Biochemist: Our target is a helix-turn-helix DNA binding domain protein, and the binder is a nanobody.

Target sequence: MPVRRSPWMNERAQLLVQYLAERHALVMTEEMARVHISGKLDMTAEFMGIGRQSAKMYINDDYVRRMADSFAGAVRDLQARSPRRGLRAVPDDD

Starting nanobody: QVQLVESGGGLVQAGGSLRLSCAASGFGVRILMMGWYRQAPGKQRELVAAIDSDGLPIYADFVEGRFTISRGNAKNTVYLQMNSLSVEDTAVYYCATLPRRGGRRPAPYWGQGTQVTVSS

Structure prediction before any mutation:
Amino acid sequence: MPVRRSPWMNERAQLLVQYLAERHALVMTEEMARVHISGKLDMTAEFMGIGRQSAKMYINDDYVRRMADSFAGAVRDLQARSPRRGLRAVPDDD
Amino acid sequence: QVQLVESGGGLVQAGGSLRLSCAASGFGVRILMMGWYRQAPGKQRELVAAIDSDGLPIYADFVEGRFTISRGNAKNTVYLQMNSLSVEDTAVYYCATLPRRGGRRPAPYWGQGTQVTVSS
Repeated sequence: MPVRRSPWMNERAQLLVQYLAERHALVMTEEMARVHISGKLDMTAEFMGIGRQSAKMYINDDYVRRMADSFAGAVRDLQARSPRRGLRAVPDDD
Repeated sequence: QVQLVESGGGLVQAGGSLRLSCAASGFGVRILMMGWYRQAPGKQRELVAAIDSDGLPIYADFVEGRFTISRGNAKNTVYLQMNSLSVEDTAVYYCATLPRRGGRRPAPYWGQGTQVTVSS
């Protein structure tokens, strides 16, 4: 049986990528977005003592938008200290 | 060795506010998530709010914007600002943490609880 795509994950990953680009002018791949969202889902499920499926209700659109805001804040903090590999600003940043 | 110290509970009139605090000590490792559960008499313990090390909060539906969770990472402290309290918020509130266990499944730790009583 082929591995099914997760519409829930695809929607959240695409939202994270799109919101980072539109709101913060930052680039993230969908693969990296899936990694971040999966991590938050696992952590939430473990904290609450519930299954991953049940934890999905807490990783809603508002949560993902706040994830983007938090990532952008972290990027700004790292740039204030020193440049870091793995993330990059949109080209108009000097 | 590991300790969670809750404070800020008490008696308050409906419509009032309380601020709960929880300070974690003795963990020695990064705390991935901190939050609050509550248990009213005759009910099961339920999530109120939680916040992770990135400052991302989650809230139970019944909170409806009335409570705000925040975290001071340098102190391993979490706060719950509770506004517009009603009698239905009366419960024992428990601080909970999820420390990182370095290659092991994380396990939550619980505080002793602090009583919140809302009178009409």

What does the site look like?

Structural biologist: It is helical, with the target's hydrophobic M43, F47, M48, Y58, Y63 and M67 among its charged K40, E46 and R66. Every structure and binding effect we discuss is computed, and none is measured. Numbering runs sequentially along each chain, without an antibody scheme.

The binder's CDR1, CDR2, CDR3 and framework all contact target F47. CDR2 also reaches target K40, Y63, R66 and M67.

Biochemist: Does the candidate with A50Y, L56Y and P57F have better affinity than the starting nanobody?

Structural biologist: No, its predicted affinity is far poorer. In the starting CDR2, A50 rests against target F47, L56 against Y63, R66 and M67, and P57 against R66. The mutant has no reliable placement. Three added aromatic rings may crowd the interface, but I cannot single one out.

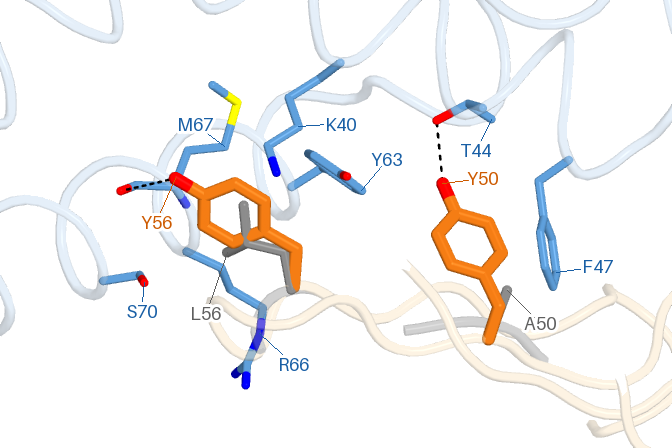
Binder mutations L56Y and A50Y, with old side chains in gray, new ones in orange and target residues, including F47, Y63, R66 and M67, in blue. Only one of the repeated predictions is pictured each time, with dashes for its possible hydrogen bonds; the description keeps to bonds found in a majority of the models.

Biochemist: In which direction do M33D and A96V push binding?

Structural biologist: Sharply downward, in the prediction. M33 in CDR1 lies against target M43 and F47, and A96 in CDR3 also meets F47. The mutant's binding geometry is uncertain. Burying a carboxylate among hydrophobic side chains is usually costly, though the branched valine could contribute too.

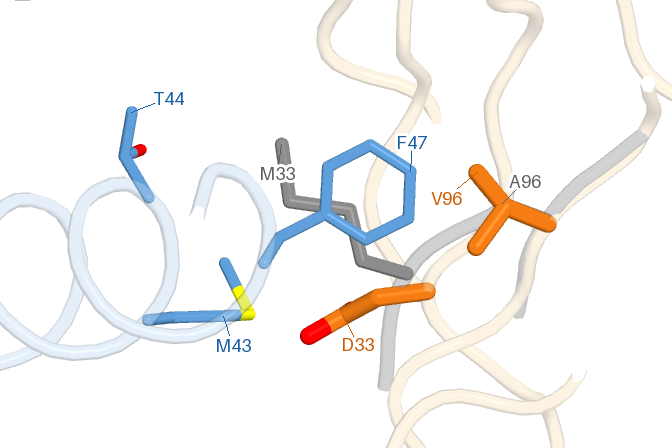
M33D and A96V, overlaid on the earlier design's pose, with target M43, T44 and F47.

Biochemist: With L32I and L98W, would the binder hold on more firmly?

Structural biologist: No, it is expected to hold much less firmly. L32 in CDR1 contacts target M43, while L98 in CDR3 contacts E46 and F47. No dependable complex emerges after mutation. Tryptophan may be too bulky, or isoleucine's branching may fit poorly.

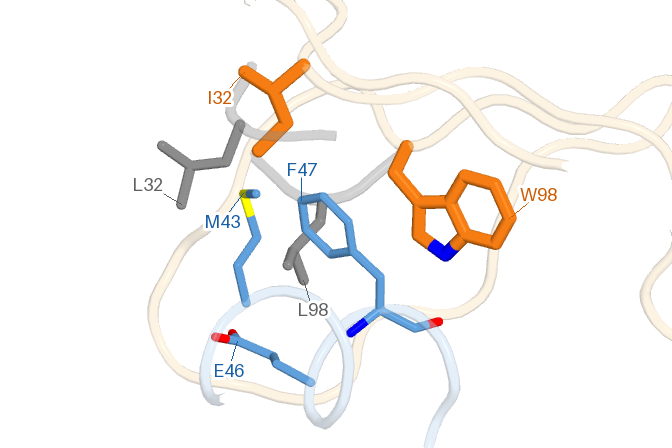
L98W and L32I with target M43, E46 and F47.

Biochemist: What would you anticipate from D52A and L98T?

Structural biologist: A large decline in predicted binding. D52 in CDR2 forms a salt bridge with target K40 and touches M43. Alanine cannot keep that bridge, and threonine offers target F47 less hydrophobic surface than leucine. Either could matter, but the new contacts are unresolved.

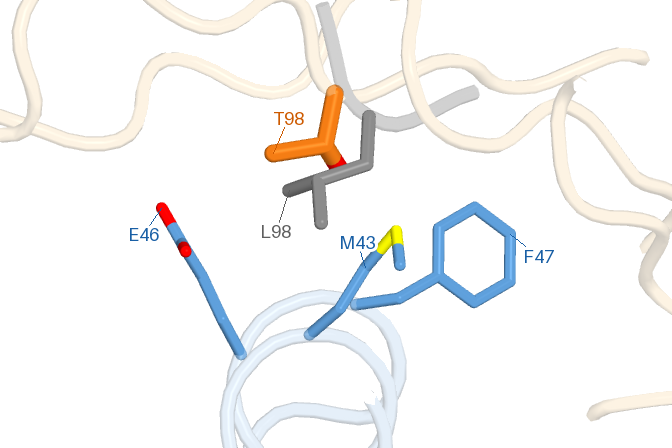
L98T with target M43, E46 and F47.

Biochemist: Can the L56D candidate out-bind the running best, still our starting nanobody?

Structural biologist: Yes, by a wide predicted margin, and it becomes the running best. Aspartate gives up leucine's contact with target R66 but stays against Y63 and M67, adding a salt bridge to K40 and a hydrogen bond to S70. This lone mutation earns the credit, probably because it engages polar groups bordering the hydrophobic surface.

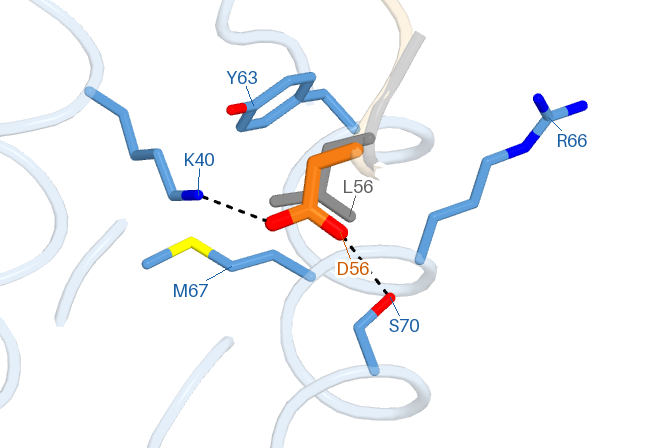
L56D with target K40, Y63, R66, M67 and S70.

Biochemist: If G55N and P57E go into that binder, is the complex more or less stable?

Structural biologist: Much less stable, as modelled. CDR2 position 55 only grazes target S70 with either residue. P57 sits against target R66, whereas glutamate merely brushes Y63 and R66, forming no salt bridge despite its charge. Replacing glycine and proline may also disturb the loop's shape.

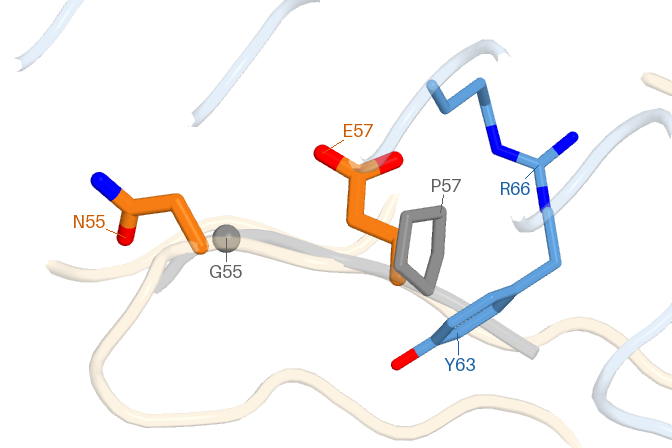
P57E and G55N with target Y63 and R66.

Biochemist: Do I31V, D56L and R100K give better affinity than the running best has?

Structural biologist: No, far poorer computed affinity. Leucine 56 regains target R66 but loses the bonds to K40 and S70. Positions 31 in CDR1 and 100 in CDR3 make no lasting target contact before or after. The lost bonds may matter in this background, although indirect effects of the other mutations remain possible.

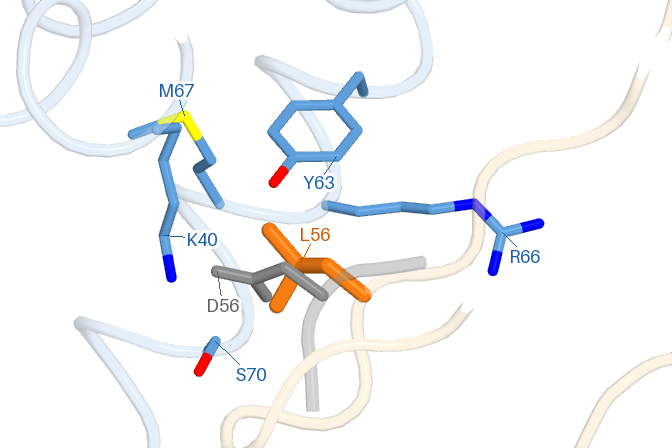
D56L with target K40, Y63, R66, M67 and S70.

Biochemist: Which way do A96K and L98H move binding?

Structural biologist: Upward, by prediction, so both join D56 in the running best. Lysine 96 keeps alanine's contact with target F47 and adds a hydrogen bond to its backbone. Histidine 98 meets target E46 and F47, as leucine does. Lysine's hydrocarbon stem and polar tip plausibly suit this spot, but the two mutations are not separated.

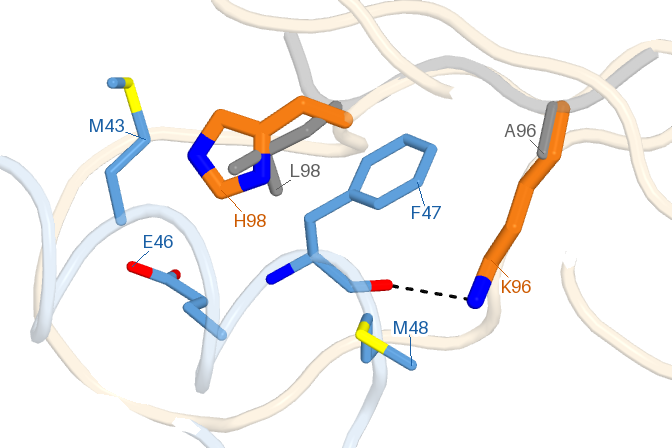
L98H and A96K with target M43, E46, F47 and M48.

Biochemist: Would D52M, D56T and R105L make the binder grip more firmly?

Structural biologist: No, the predicted grip is far weaker. D52 and D56 both form salt bridges with target K40, and neither replacement is charged. R105 in CDR3 has no consistent target partner here. Losing both bridges is a reasonable suspect, though this candidate cannot be placed with confidence.

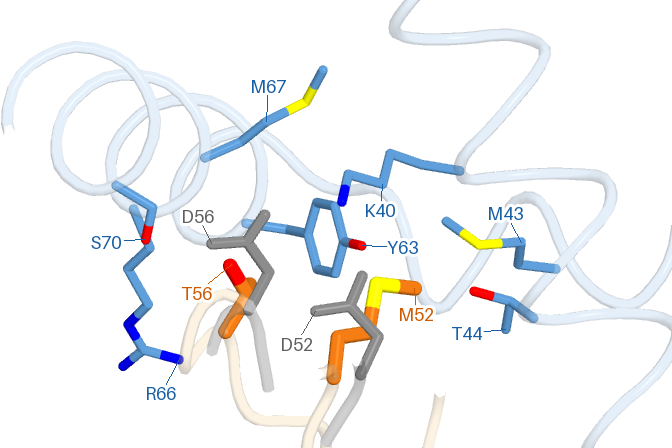
D56T and D52M with target K40, M43, Y63, M67 and S70.

Biochemist: What outcome do you expect from G35F and R105Q?

Structural biologist: A steep decline in computed binding. G35 in CDR1 just reaches target F47, while R105 makes no stable contact. The mutant's position is unclear, so I can only suggest that a phenyl ring lacks room where glycine has no side chain.

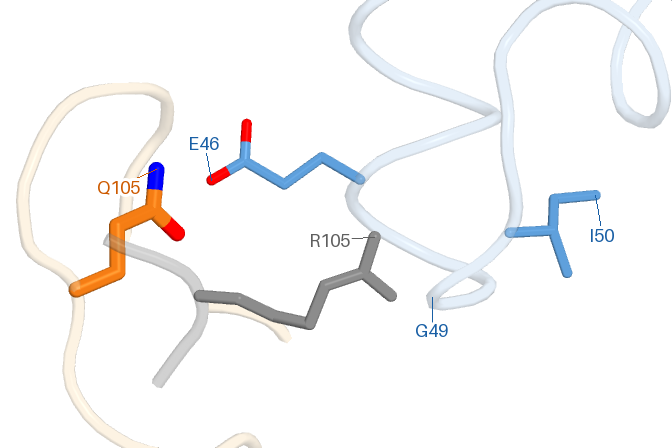
R105Q, overlaid on the earlier design's pose, with target E46, G49 and I50.

Biochemist: Can a candidate with P57T, H98L and P106R out-bind the running best?

Structural biologist: No, it roughly ties in the prediction, and the running best stays. Where proline simply rests against target R66, threonine 57 makes two hydrogen bonds to it, one involving backbone. Position 98 keeps target E46 and F47, and CDR3 position 106 has no steady partner either way. The contacts do not explain why the added bonds bring no net gain.

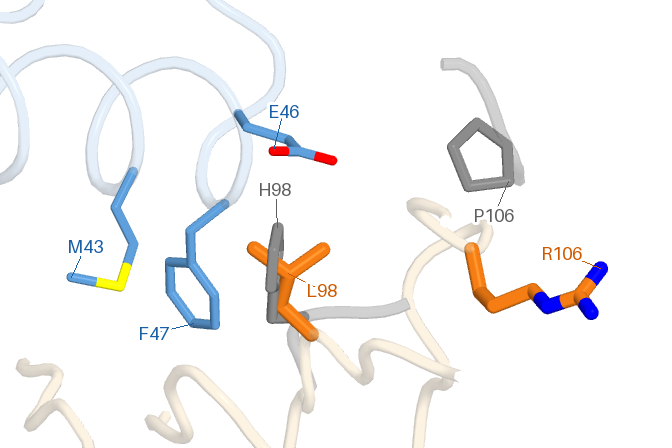
H98L and P106R with target M43, E46 and F47.

Biochemist: With D56L, P57T and H98L, would the complex be more or less stable?

Structural biologist: More stable, as computed. This becomes the running best, with K96 retained. Leucine 56 trades aspartate's polar bonds for packing against target K40, Y63, R66 and M67. Threonine 57 again hydrogen-bonds to R66, and leucine 98 keeps E46 and F47. Elsewhere, binder D54 gains a backbone hydrogen bond to target S70, while binder L32 and I58 pick up target M43 and M48, respectively.

Since D56L also appears in an earlier, much poorer candidate, its value seems to depend on the surrounding sequence, perhaps on T57 next door.

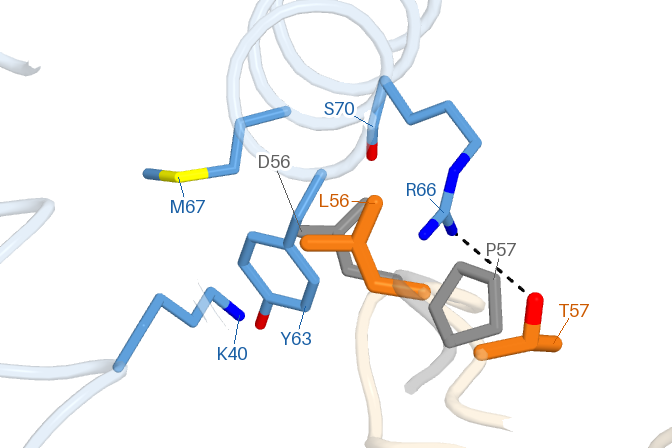
D56L and P57T with target K40, Y63, R66, M67 and S70.

Biochemist: Does M33W improve affinity over the running best?

Structural biologist: No, predicted affinity is far poorer. Methionine touches both target M43 and F47, whereas tryptophan keeps only F47. Binder D52 also loses target M43, and binder D54 loses its hydrogen bond to S70. The rigid ring probably displaces the interface where flexible methionine adapts to it.

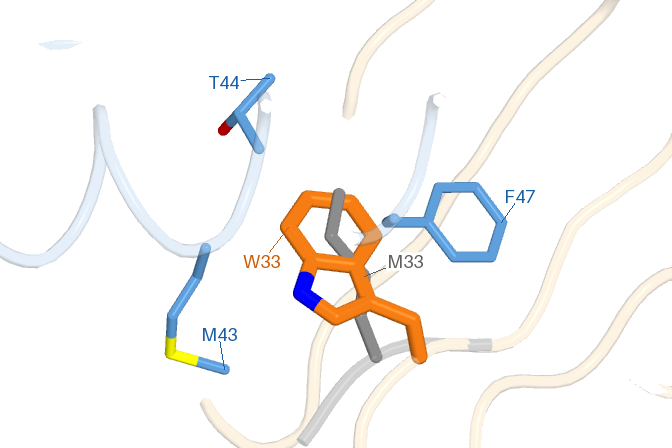
M33W with target M43, T44 and F47.

Biochemist: In which direction do D54N, L98K and P108H take binding?

Structural biologist: Far downward, in the model. Asparagine 54 loses the salt bridge to target K40 and the hydrogen bond to S70. Lysine 98 keeps target F47 and forms a salt bridge with E46, and histidine 108 in CDR3 contacts both more fully than proline. However, binder L32 loses target M43, framework Y37 loses target F47, and binder I58 exchanges target M48 for T44. The gains apparently cannot offset those losses.

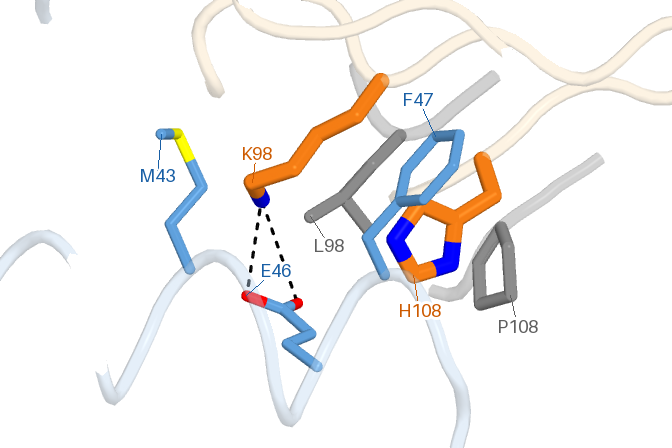
L98K and P108H with target M43, E46 and F47.

Biochemist: Would the binder hold more firmly with M33I, D52M and K96Y?

Structural biologist: No, much less firmly, according to the prediction. These replace M33 against target M43 and F47, D52 at its K40 salt bridge, and K96 at F47. Methionine cannot supply the lost charge, but without a trustworthy complex I cannot divide the blame.

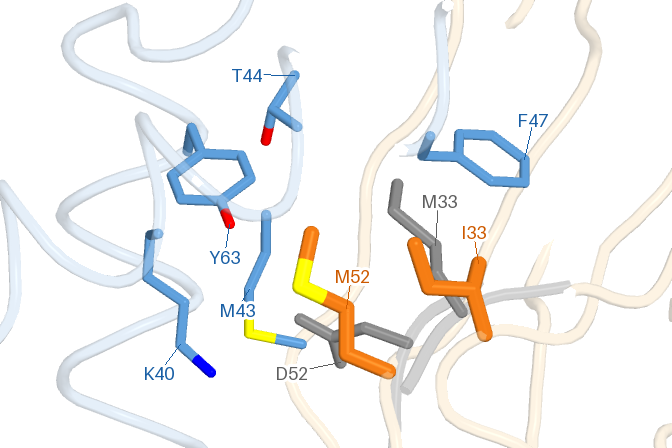
D52M and M33I with target K40, M43 and F47.

Biochemist: What would you anticipate for L32E, A50G and I58Y?

Structural biologist: A large decline in modelled binding. Glutamate 32 keeps only a glancing contact with target M43, and glycine 50 loses F47. The new CDR2 tyrosine keeps target M48 and the target's own Y58, loses Y63, and packs against and hydrogen-bonds to T44. Binder P106 also gains target E46. Thinner hydrophobic cover over M43 and F47 may outweigh these additions.

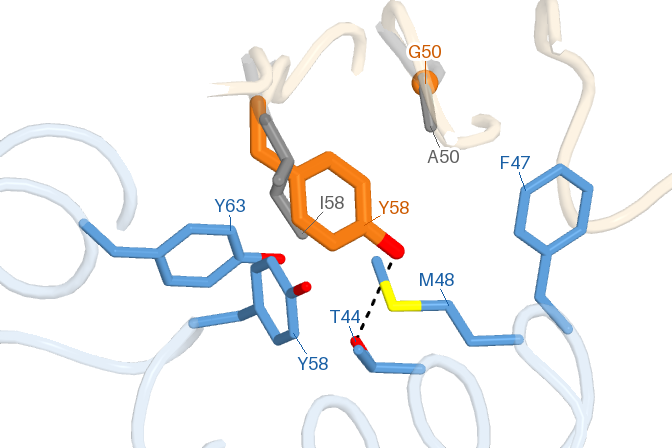
Binder mutations I58Y and A50G with target T44, F47, M48, Y58 and Y63.

Biochemist: Can the K96Y and P108T candidate out-bind the running best?

Structural biologist: No, it is predicted to fall far short. Like lysine, tyrosine 96 lies against target F47 and hydrogen-bonds to its backbone. Threonine 108 loses only proline's faint contacts with target E46 and F47. These small differences do not explain so large a drop.

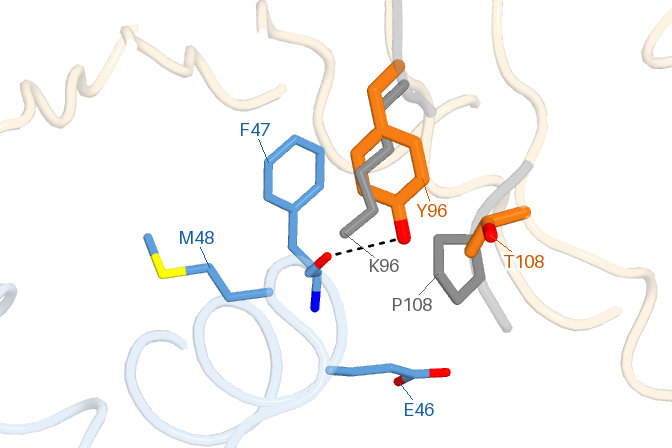
K96Y and P108T with target E46, F47 and M48.

Biochemist: Which design is best overall?

Structural biologist: The one carrying P57T and A96K, with positions 56 and 98 back at leucine. Its predicted binding is far better than the starting nanobody's. Its interface is modelled with confidence and also includes a salt bridge from binder R105 to target E46.

Final sequence: QVQLVESGGGLVQAGGSLRLSCAASGFGVRILMMGWYRQAPGKQRELVAAIDSDGLTIYADFVEGRFTISRGNAKNTVYLQMNSLSVEDTAVYYCKTLPRRGGRRPAPYWGQGTQVTVSS

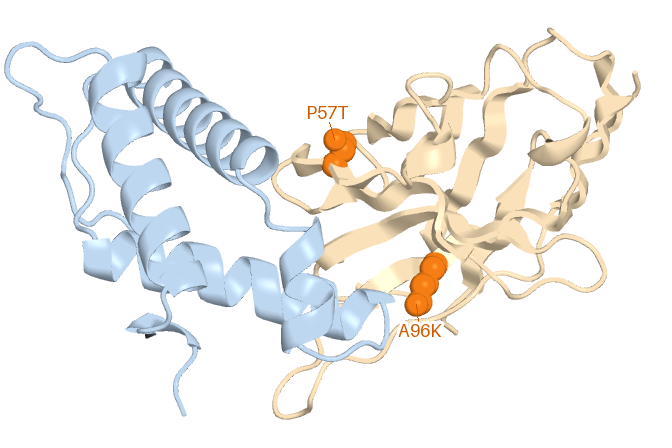
The whole final complex, with the target in pale blue, the binder in pale orange and the P57T and A96K side chains as orange spheres.

Biochemist: So what does this target want from a binder?

Structural biologist: The predictions favor a closely fitted hydrophobic center with polar anchors around it. Binder L32, M33, Y37, A50 and L98 cover target M43 and F47, while binder L47 and I58 meet target M48. Flexible methionine is preferred to tryptophan at binder position 33, and position 98 accepts leucine or histidine.

Around that center, they favor binder aspartates at 52 and 54 for target K40, threonine at 57 for R66, and lysine at 96 for the F47 backbone, though none is tested alone. Binder position 56 can use aspartate or leucine, depending on the background.

They disfavor candidates that add aromatic bulk around target F47, put acidic side chains at binder positions 32 or 33, or remove the aspartates at 52 or 54, although most of that evidence comes from combined mutations. They also caution against adding a hydrogen bond or salt bridge at the expense of the packing on target M43 and F47.